# Tuning a nanobody against a Pontibacillus competence protein

The surface this nanobody covers combines short strands with neighboring loops, and it mixes tyrosines and aliphatic side chains with a few charged groups. It belongs to a competence protein from Pontibacillus, and the sequence shown may be just one domain. Every structure and binding outcome here is a prediction, with no measured affinity behind it.

The target sequence: MNKNNEILTLEKDIVTPSTMVLAPYHHEWYQATIIDRYAGEIYSEETTSKIIESSCLHWSSAPEGIRRAMRFQLGFHKKSPLAIQPELDLFGFPTISPEQFGCYWIFPRHVWKKGGDKNRSYIIFRNQVRMEFPISYYVLNKQYQRTCEIYFKYKMAIAEQ

The starting nanobody: QVQLVESGGGLVQAGGSLRLSCAASGRISSLANIGWFRQAQGKEREFVATINWIIGAEYYTNSVKGRFTISRDDATNTVYLQMNSLKPEDTAIYYCAAKELTRGRYRFFRTDPDYWGQGTQVTVSS

Here is the predicted structure of the unmutated complex.
């Protein structure tokens, strides 16, 4: 019998094309939660920022991965959307500046419905998971739209090759 | 080390609403998820809904999506299940259940809860 019903464990905590949300987590030994469309909740001792950086380095060749990780770092104090791996449709946006505690990363490809008011927002994902975020709907929607525009530009550029 | 106490069950007409409460006490910080299962007479216990205790992610079984809403109140350590548009097939004993946060990296609440409440009867008449 294998490892007492253990699920396969990744050597590094990274986001994948099935990641819906990367959430900060306030716990004595966990710092983040990856909310996956299929695997559920994956807890990590790494910060959300470290997970994003590692993901950039993991999904691309060394020159490209380093470039994407550096782009993340240059936007660390801003709310910059990020193309982690465009060929895998792996694009995400932060809810607030990643340098701030409490920053979530949301992956638009998994979004089905969204809404909210001036104080809070929510998303219903395509697998029907629902989650609320402590930012206004205006901010959430703006970040979502910015990220979708980046995705579209990448896909149009690739299609014209 | 966690106790779960349900309340709010009862008899309601089809189309009506009920709100179930689950008051959690004890070592709450050790929990990953708190949620609801139900068991109709002659059937196996089935997952209904759960909420992650820290990040607030909500999960629902297909038959209740759009009708049931799970929520929590941090001040009272209480989880609620708002049940709207109730149908006779929603008749069941509803159990509050919770899953421990262990040092394992994966959690899947739908199976193997660690703690169970005593249950509260919900009966939906036609």
């Amino acid at each position: 019998m294998n490892k007492n019903n253990e699920i396969l464990t990744l050597e590094k905590d990274i986001v994948t094309p099935s990641t819906m949300v990367l959430a900060p987590y306030h716990h004595e030994w966990y710092q983040a939660t990856i909310i996956d469309r299929y695997a559920g909740e994956i807890y990590s001792e790494e910060t959300t920022s470290k997970i994003i950086e590692s993901s950039c380095l993991h999904w691309s060749s060394a020159p490209e991965g380093i470039r994407r990780a550096m782009r993340f770092q240059l936007g660390f104090h801003k709310k910059s959307p990020l193309a982690i791996q465009p060929e895998l449709d792996l694009f995400g946006f932060p809810t607030i500046s990643p340098e701030q505690f409490g920053c979530y990363w949301i992956f638009p490809r998994h979004v089905w419905k969204k809404g909210g008011d001036k104080n809070r927002s929510y998303i219903i994902f395509r697998n029907q998971v629902r989650m609320e975020f402590p930012i206004s709907y205006y901010v959430l929607n703006k970040q979502y739209q910015r990220t979708c525009e980046i995705y579209f530009k990448y896909k149009m550029a690739i299609a014209e090759q | 080390q966690v106790q779960l106490v349900e309340s709010g069950g009862g008899l309601v007409q089809a189309g009506g609403s009920l709100r179930l409460s689950c008051a959690a006490s004890g070592r709450i910080s050790s929990l990953a998820n708190i949620g609801w299962f139900r068991q109709a007479q002659g059937k196996e216990r089935e997952f209904v809904a759960t909420i992650n205790w820290i990040i607030g992610a909500e999960y629902y079984t297909n038959s209740v999506k759009g009708r049931f809403t799970i929520s929590r109140d941090d001040a009272t350590n209480t989880v609620y299940l708002q049940m709207n548009s109730l149908k006779p097939e929603d008749t069941a004993i509803y159990y509050c259940a919770a899953k421990e946060l262990t040092r394992g990296r994966y959690r899947f609440f739908r199976t193997d809860p660690d703690y169970w409440g005593q249950g509260t009867q919900v009966t939906v008449s036609s």

Numbering runs sequentially along each chain and follows no antibody scheme. Each trial makes one substitution in the current lead, the best design so far.

## Trial 1: N52R

The N52R change is predicted to hurt binding severely. The binder's Asn52, in CDR2, hydrogen-bonds to the target's Glu41 and Tyr43 and rests against Glu41. With arginine, no reliable bound arrangement emerges. A positive charge near a glutamate looks attractive, but the long side chain probably cannot fit where the compact amide does.

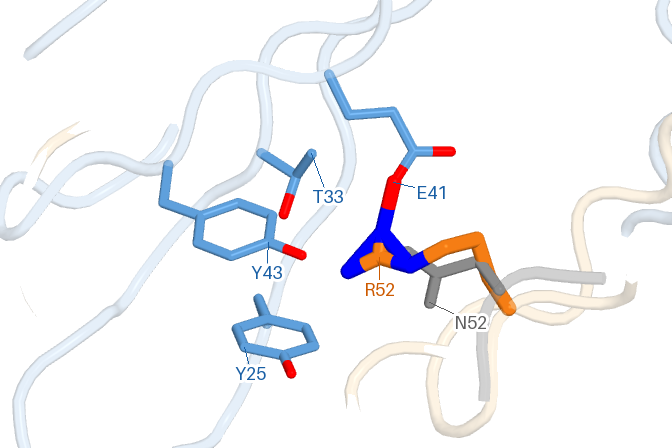
N52R, with the old side chain in gray, the new one in orange, and the target's Tyr25, Thr33, Glu41 and Tyr43 in blue. In every panel, a dashed line is a polar contact in that particular model; the text goes by what most predictions agree on, which may be fewer bonds.

## Trial 2: G104R

G104R against the current lead is a tie in predicted binding. The binder's Gly104, in CDR3, hydrogen-bonds through its backbone to the target's Tyr30, and arginine keeps that bond without adding a contact. The side chain seems to matter little, and the starting design remains the lead.

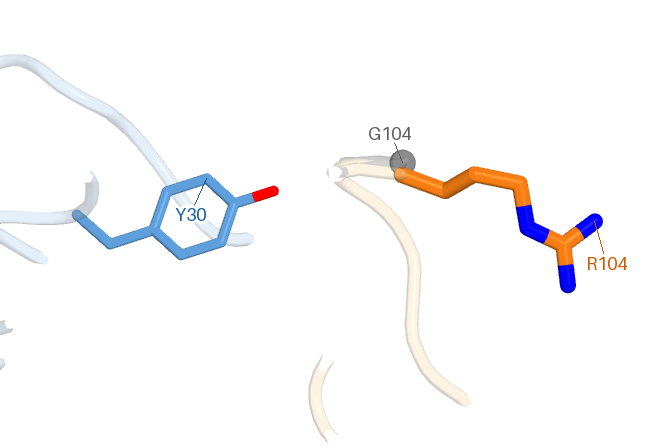
G104R beside the target's Tyr30.

## Trial 3: N52G

Following N52G, the nanobody is expected to bind more weakly. Glycine gives up the hydrogen bonds to the target's Glu41 and Tyr43 and only grazes Glu41. The binder's Ala57 gains contact with target Met131, but its Ile55, Glu58 and Tyr59 lose packing against Ile35, Arg130 and Glu41, respectively. Together with N52R, this suggests that position 52 needs both modest size and hydrogen-bonding ability.

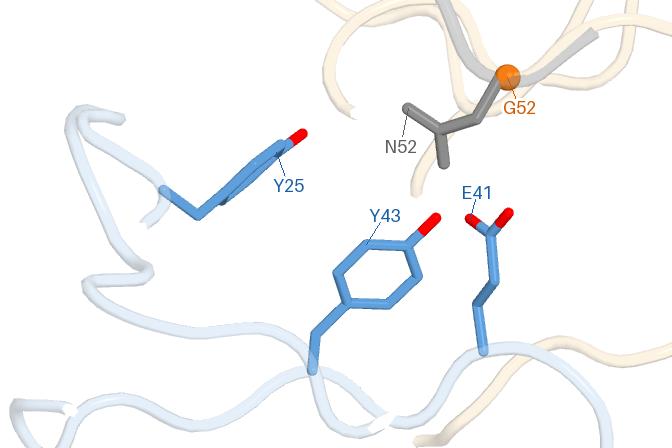
N52G with the target's Tyr25, Glu41 and Tyr43.

## Trial 4: F109N

Introduced into this binder, F109N is a predicted improvement. Neither phenylalanine nor asparagine at this CDR3 position holds a steady contact with the target, but the neighbors shift. The binder's Phe108 gains a backbone-to-backbone hydrogen bond with target Glu41. Binder Tyr106 trades the target's Ala39 and Ile42 for Tyr43, while binder Arg103 loses its backbone bond to Tyr30.

The benefit may be indirect, with the small polar residue letting the loop settle differently along the target's strand. The F109N variant becomes the current lead.

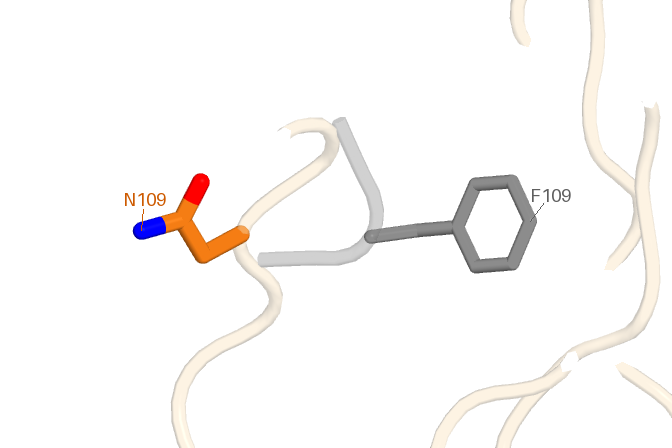
F109N, with no target residue close enough to be drawn.

## Trial 5: N33V

N33V likely disfavors complex formation. The binder's Asn33, in CDR1, has no lasting target contact, and valine merely brushes the target's Glu41. Binder Arg107 picks up target Ala39, while the backbone bond between binder Phe108 and Glu41 disappears. A branched hydrophobic group may be a poor neighbor for the glutamate, though the contacts do not settle the cause.

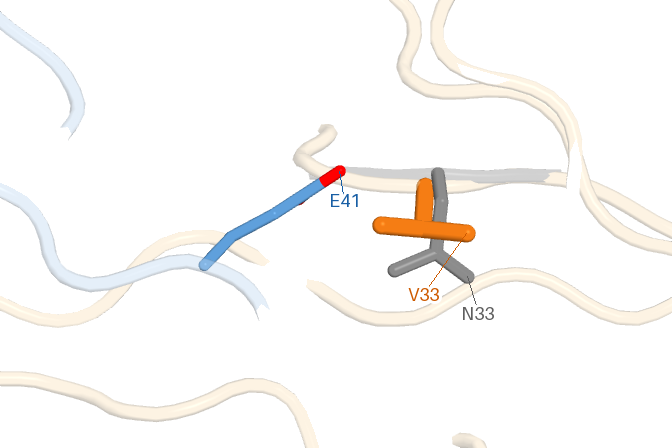
N33V near the target's Glu41.

## Trial 6: L101S

The L101S change sharply hurts predicted binding. The binder's Leu101, in CDR3, nestles among the target's Tyr25, His27, Tyr30 and Tyr43, and the serine variant yields no dependable model of the complex. Leucine offers those rings a broad nonpolar surface. Small, polar serine presumably leaves the aromatic cluster unfilled.

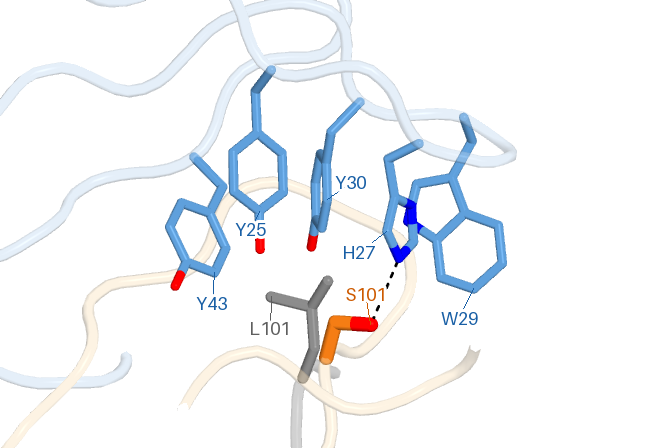
L101S amid the target's Tyr25, His27, Trp29, Tyr30 and Tyr43.

## Trial 7: Y106V

Set against the current lead, Y106V comes out about even in modelled binding. The binder's Tyr106, in CDR3, lies against the target's Tyr43 and shares a backbone hydrogen bond with it, whereas valine only skims Tyr43 and Glu41. Binder Phe108 loses its bond to Glu41, but binder Arg107 gains one to the backbone of target Ala39, which may compensate. The ring appears dispensable, and the lead is unchanged.

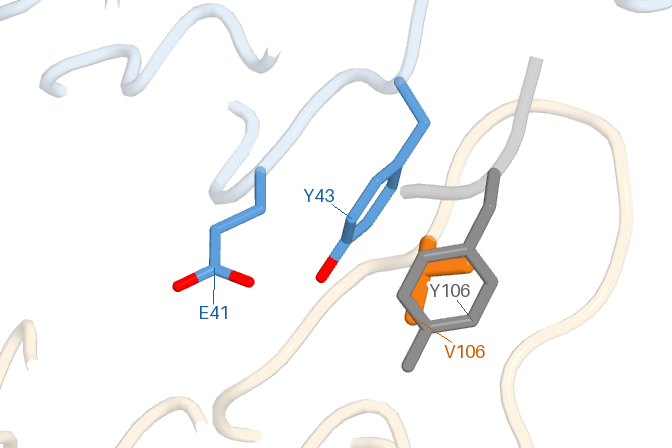
Y106V alongside the target's Glu41 and Tyr43.

## Trial 8: A57S

With A57S, the nanobody is predicted to bind far more weakly. The binder's Ala57, in CDR2, sits in light contact with the target's Ile35, Glu41, Val129, Arg130 and Met131. Serine adds a hydrogen bond to Glu41, so the contacts alone do not explain the drop. Perhaps a hydroxyl is costly to bury in this largely nonpolar niche.

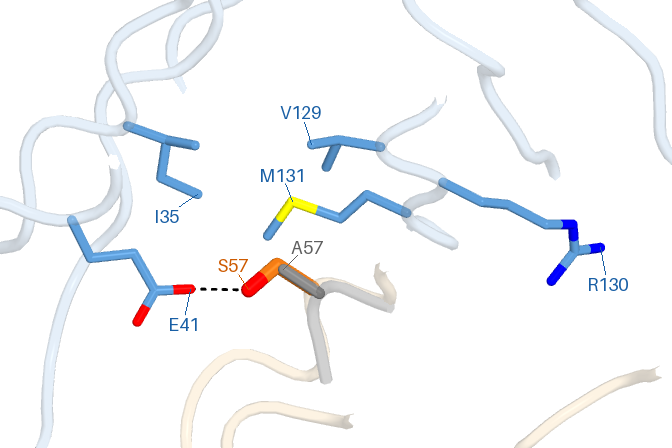
A57S with the target's Ile35, Glu41, Val129, Arg130 and Met131.

## Trial 9: E58R

E58R is a major setback for computed binding. The binder's Glu58, in CDR2, engages the target's Arg130 through a salt bridge, packing and a backbone-to-backbone hydrogen bond. With arginine, no convincing complex is found. Reversing the charge would relieve an awkward closeness to target Glu132, but it probably turns the attraction to Arg130 into a more damaging repulsion.

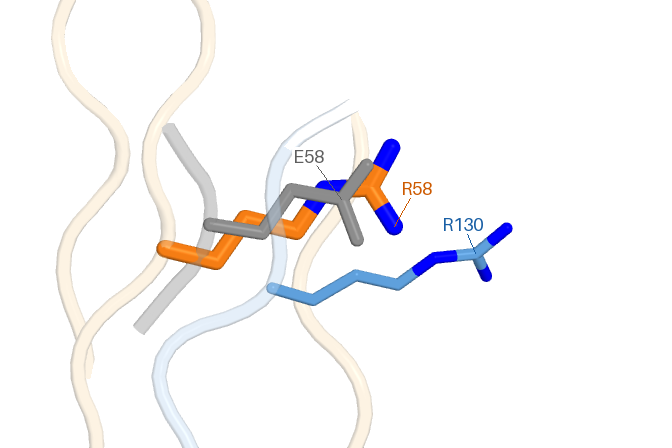
E58R next to the target's Arg130.

## Trial 10: G104R

G104R, now on the F109N background, likely leaves complex formation about the same. The backbone bond to the target's Tyr30 again survives. Binder Arg103 regains its own backbone bond to Tyr30 but loses a salt bridge with target Glu45, and binder Phe108 loses its bond to Glu41. Position 104 again seems to work through its main chain, and the lead keeps glycine.

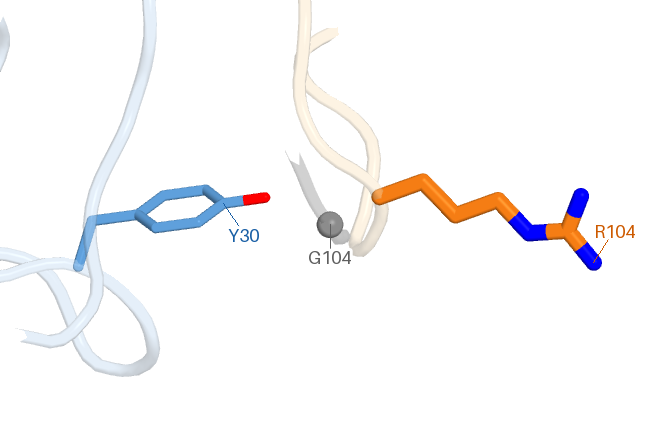
G104R and the target's Tyr30.

## Trial 11: R103N

The R103N change is expected to hurt binding badly. The binder's Arg103, in CDR3, leans on the target's Trp29 and forms a salt bridge with Glu45. Short, neutral asparagine does neither and just grazes Tyr30, and the bond from binder Phe108 to target Glu41 also goes. Trial 10 loses both that bond and the salt bridge at no clear cost, which points tentatively to the Trp29 contact as the more important loss.

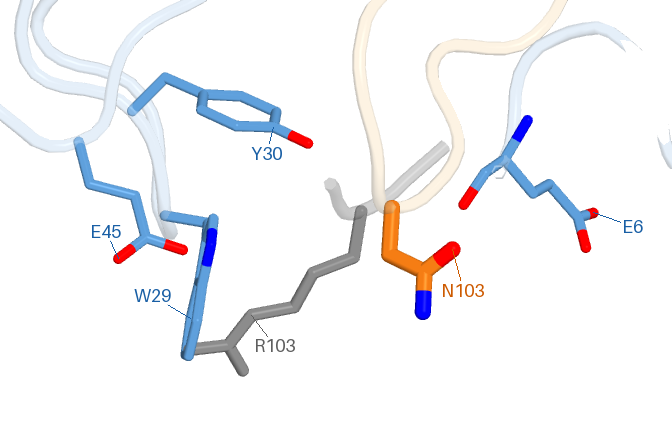
R103N with the target's Glu6, Trp29, Tyr30 and Glu45.

## Trial 12: N52R

When N52R meets the current lead, the predicted advantage goes overwhelmingly to the lead. As in trial 1, arginine replaces the asparagine that bonds to the target's Glu41 and Tyr43, and no trustworthy bound structure results. The change in CDR3 apparently makes no extra room at this CDR2 site.

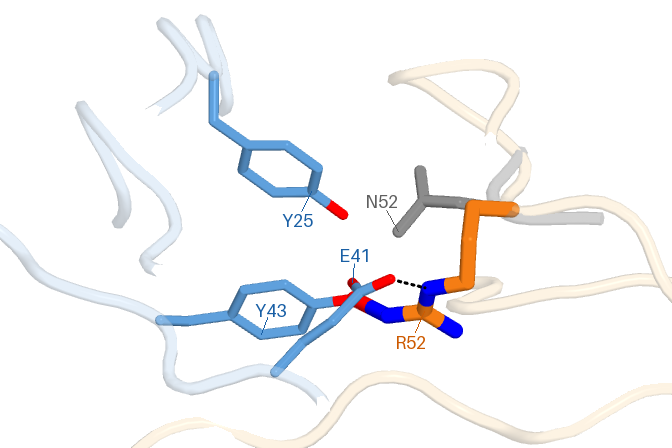
N52R near the target's Tyr25, Glu41 and Tyr43.

## Trial 13: A57Y

After A57Y, the nanobody binds much more weakly in the prediction. Tyrosine presses against the target's Ile35, Glu41, Val129 and Met131, which alanine only touches lightly. Its neighbors pay, however: binder Asn52, Ile55 and Glu58 lose their packing against target Glu41, Met131 and Arg130, respectively. The ring probably wedges CDR2 away from the surface. With serine also faring poorly, the niche seems to suit something both small and nonpolar.

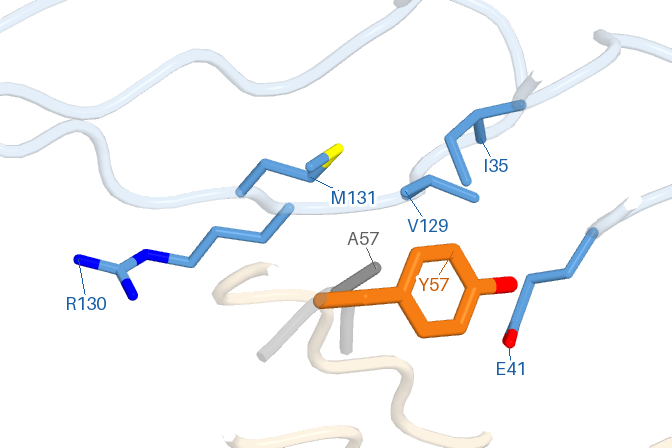
A57Y among the target's Ile35, Glu41, Val129, Arg130 and Met131.

## Trial 14: R105K

In this binder, R105K is a neutral change for predicted binding. The binder's Arg105, in CDR3, hydrogen-bonds to the backbone of the target's Leu10 and Lys12 and forms a salt bridge with Asp13. Lysine keeps the charge but none of these contacts. Binder Tyr106 also stops packing against target Tyr43, and binder Phe108 loses its bond to Glu41. These interactions may be too exposed or mobile to add much, and the lead stays as it is.

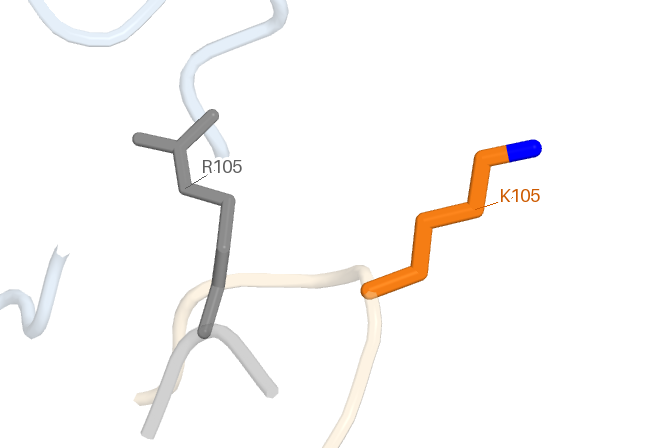
R105K, with the old binder laid onto the new pose and no target residue close enough to be drawn.

## Trial 15: I55L

I55L likely favors complex formation. The binder's Ile55, in CDR2, fits against the target's Ala23, Tyr25, Thr33, Ile35 and Met131. Leucine keeps Ala23, Tyr25 and Thr33 but releases the other two. Binder Ala57 now settles against Met131, and binder Glu58 is no longer close to the like-charged target Glu132. Leucine branches farther from the backbone, which may let the loop seat more comfortably. This variant becomes the current lead.

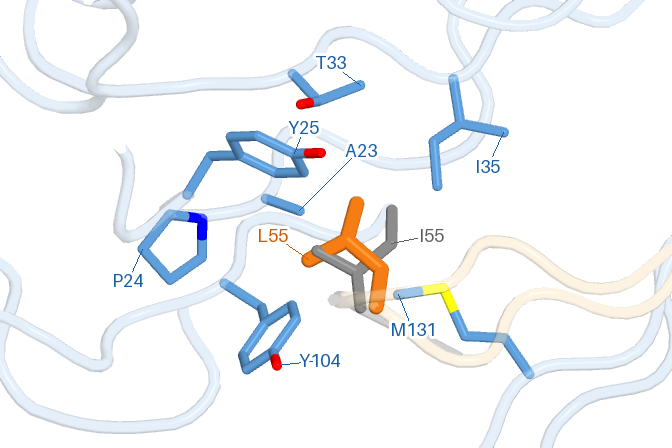
I55L with the target's Ala23, Tyr25, Thr33, Ile35 and Met131 among the surrounding residues.

## The final design

The best design overall carries I55L/F109N. It is predicted to bind far better than the starting nanobody, with moderate confidence in the modelled interface. In this model, the binder's Asn109 contacts target Glu6, and binder Arg103 keeps Trp29 without the Glu45 salt bridge.

The final sequence: QVQLVESGGGLVQAGGSLRLSCAASGRISSLANIGWFRQAQGKEREFVATINWILGAEYYTNSVKGRFTISRDDATNTVYLQMNSLKPEDTAIYYCAAKELTRGRYRFNRTDPDYWGQGTQVTVSS

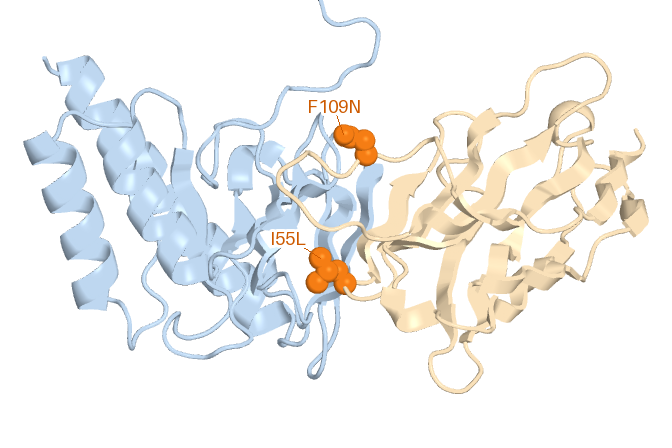
The final complex, with the target in pale blue, the binder in pale orange, and the I55L/F109N side chains as orange spheres.

## What this target wants from a binder

In CDR2, the predictions favor a compact hydrogen-bonding asparagine at 52 for the target's Glu41 and Tyr43, and leucine over isoleucine at 55 for Ala23, Tyr25 and Thr33. They also favor a small nonpolar alanine at 57 beside target Met131 and an acidic residue at 58 opposite Arg130.

In CDR3, they favor a hydrophobic leucine at 101 in the target's aromatic cluster, a long arginine at 103 against target Trp29, and asparagine over phenylalanine at 109. Binder positions 104, 105 and 106 tolerate the replacements tried, without gain.

The predictions argue against arginine or glycine at 52, added bulk or polarity at 57, charge reversal at 58, short polar residues at 101 or 103, and valine at 33 in CDR1. On this surface, a new contact seems to be worth less than a side chain that fits and leaves its neighbors well seated.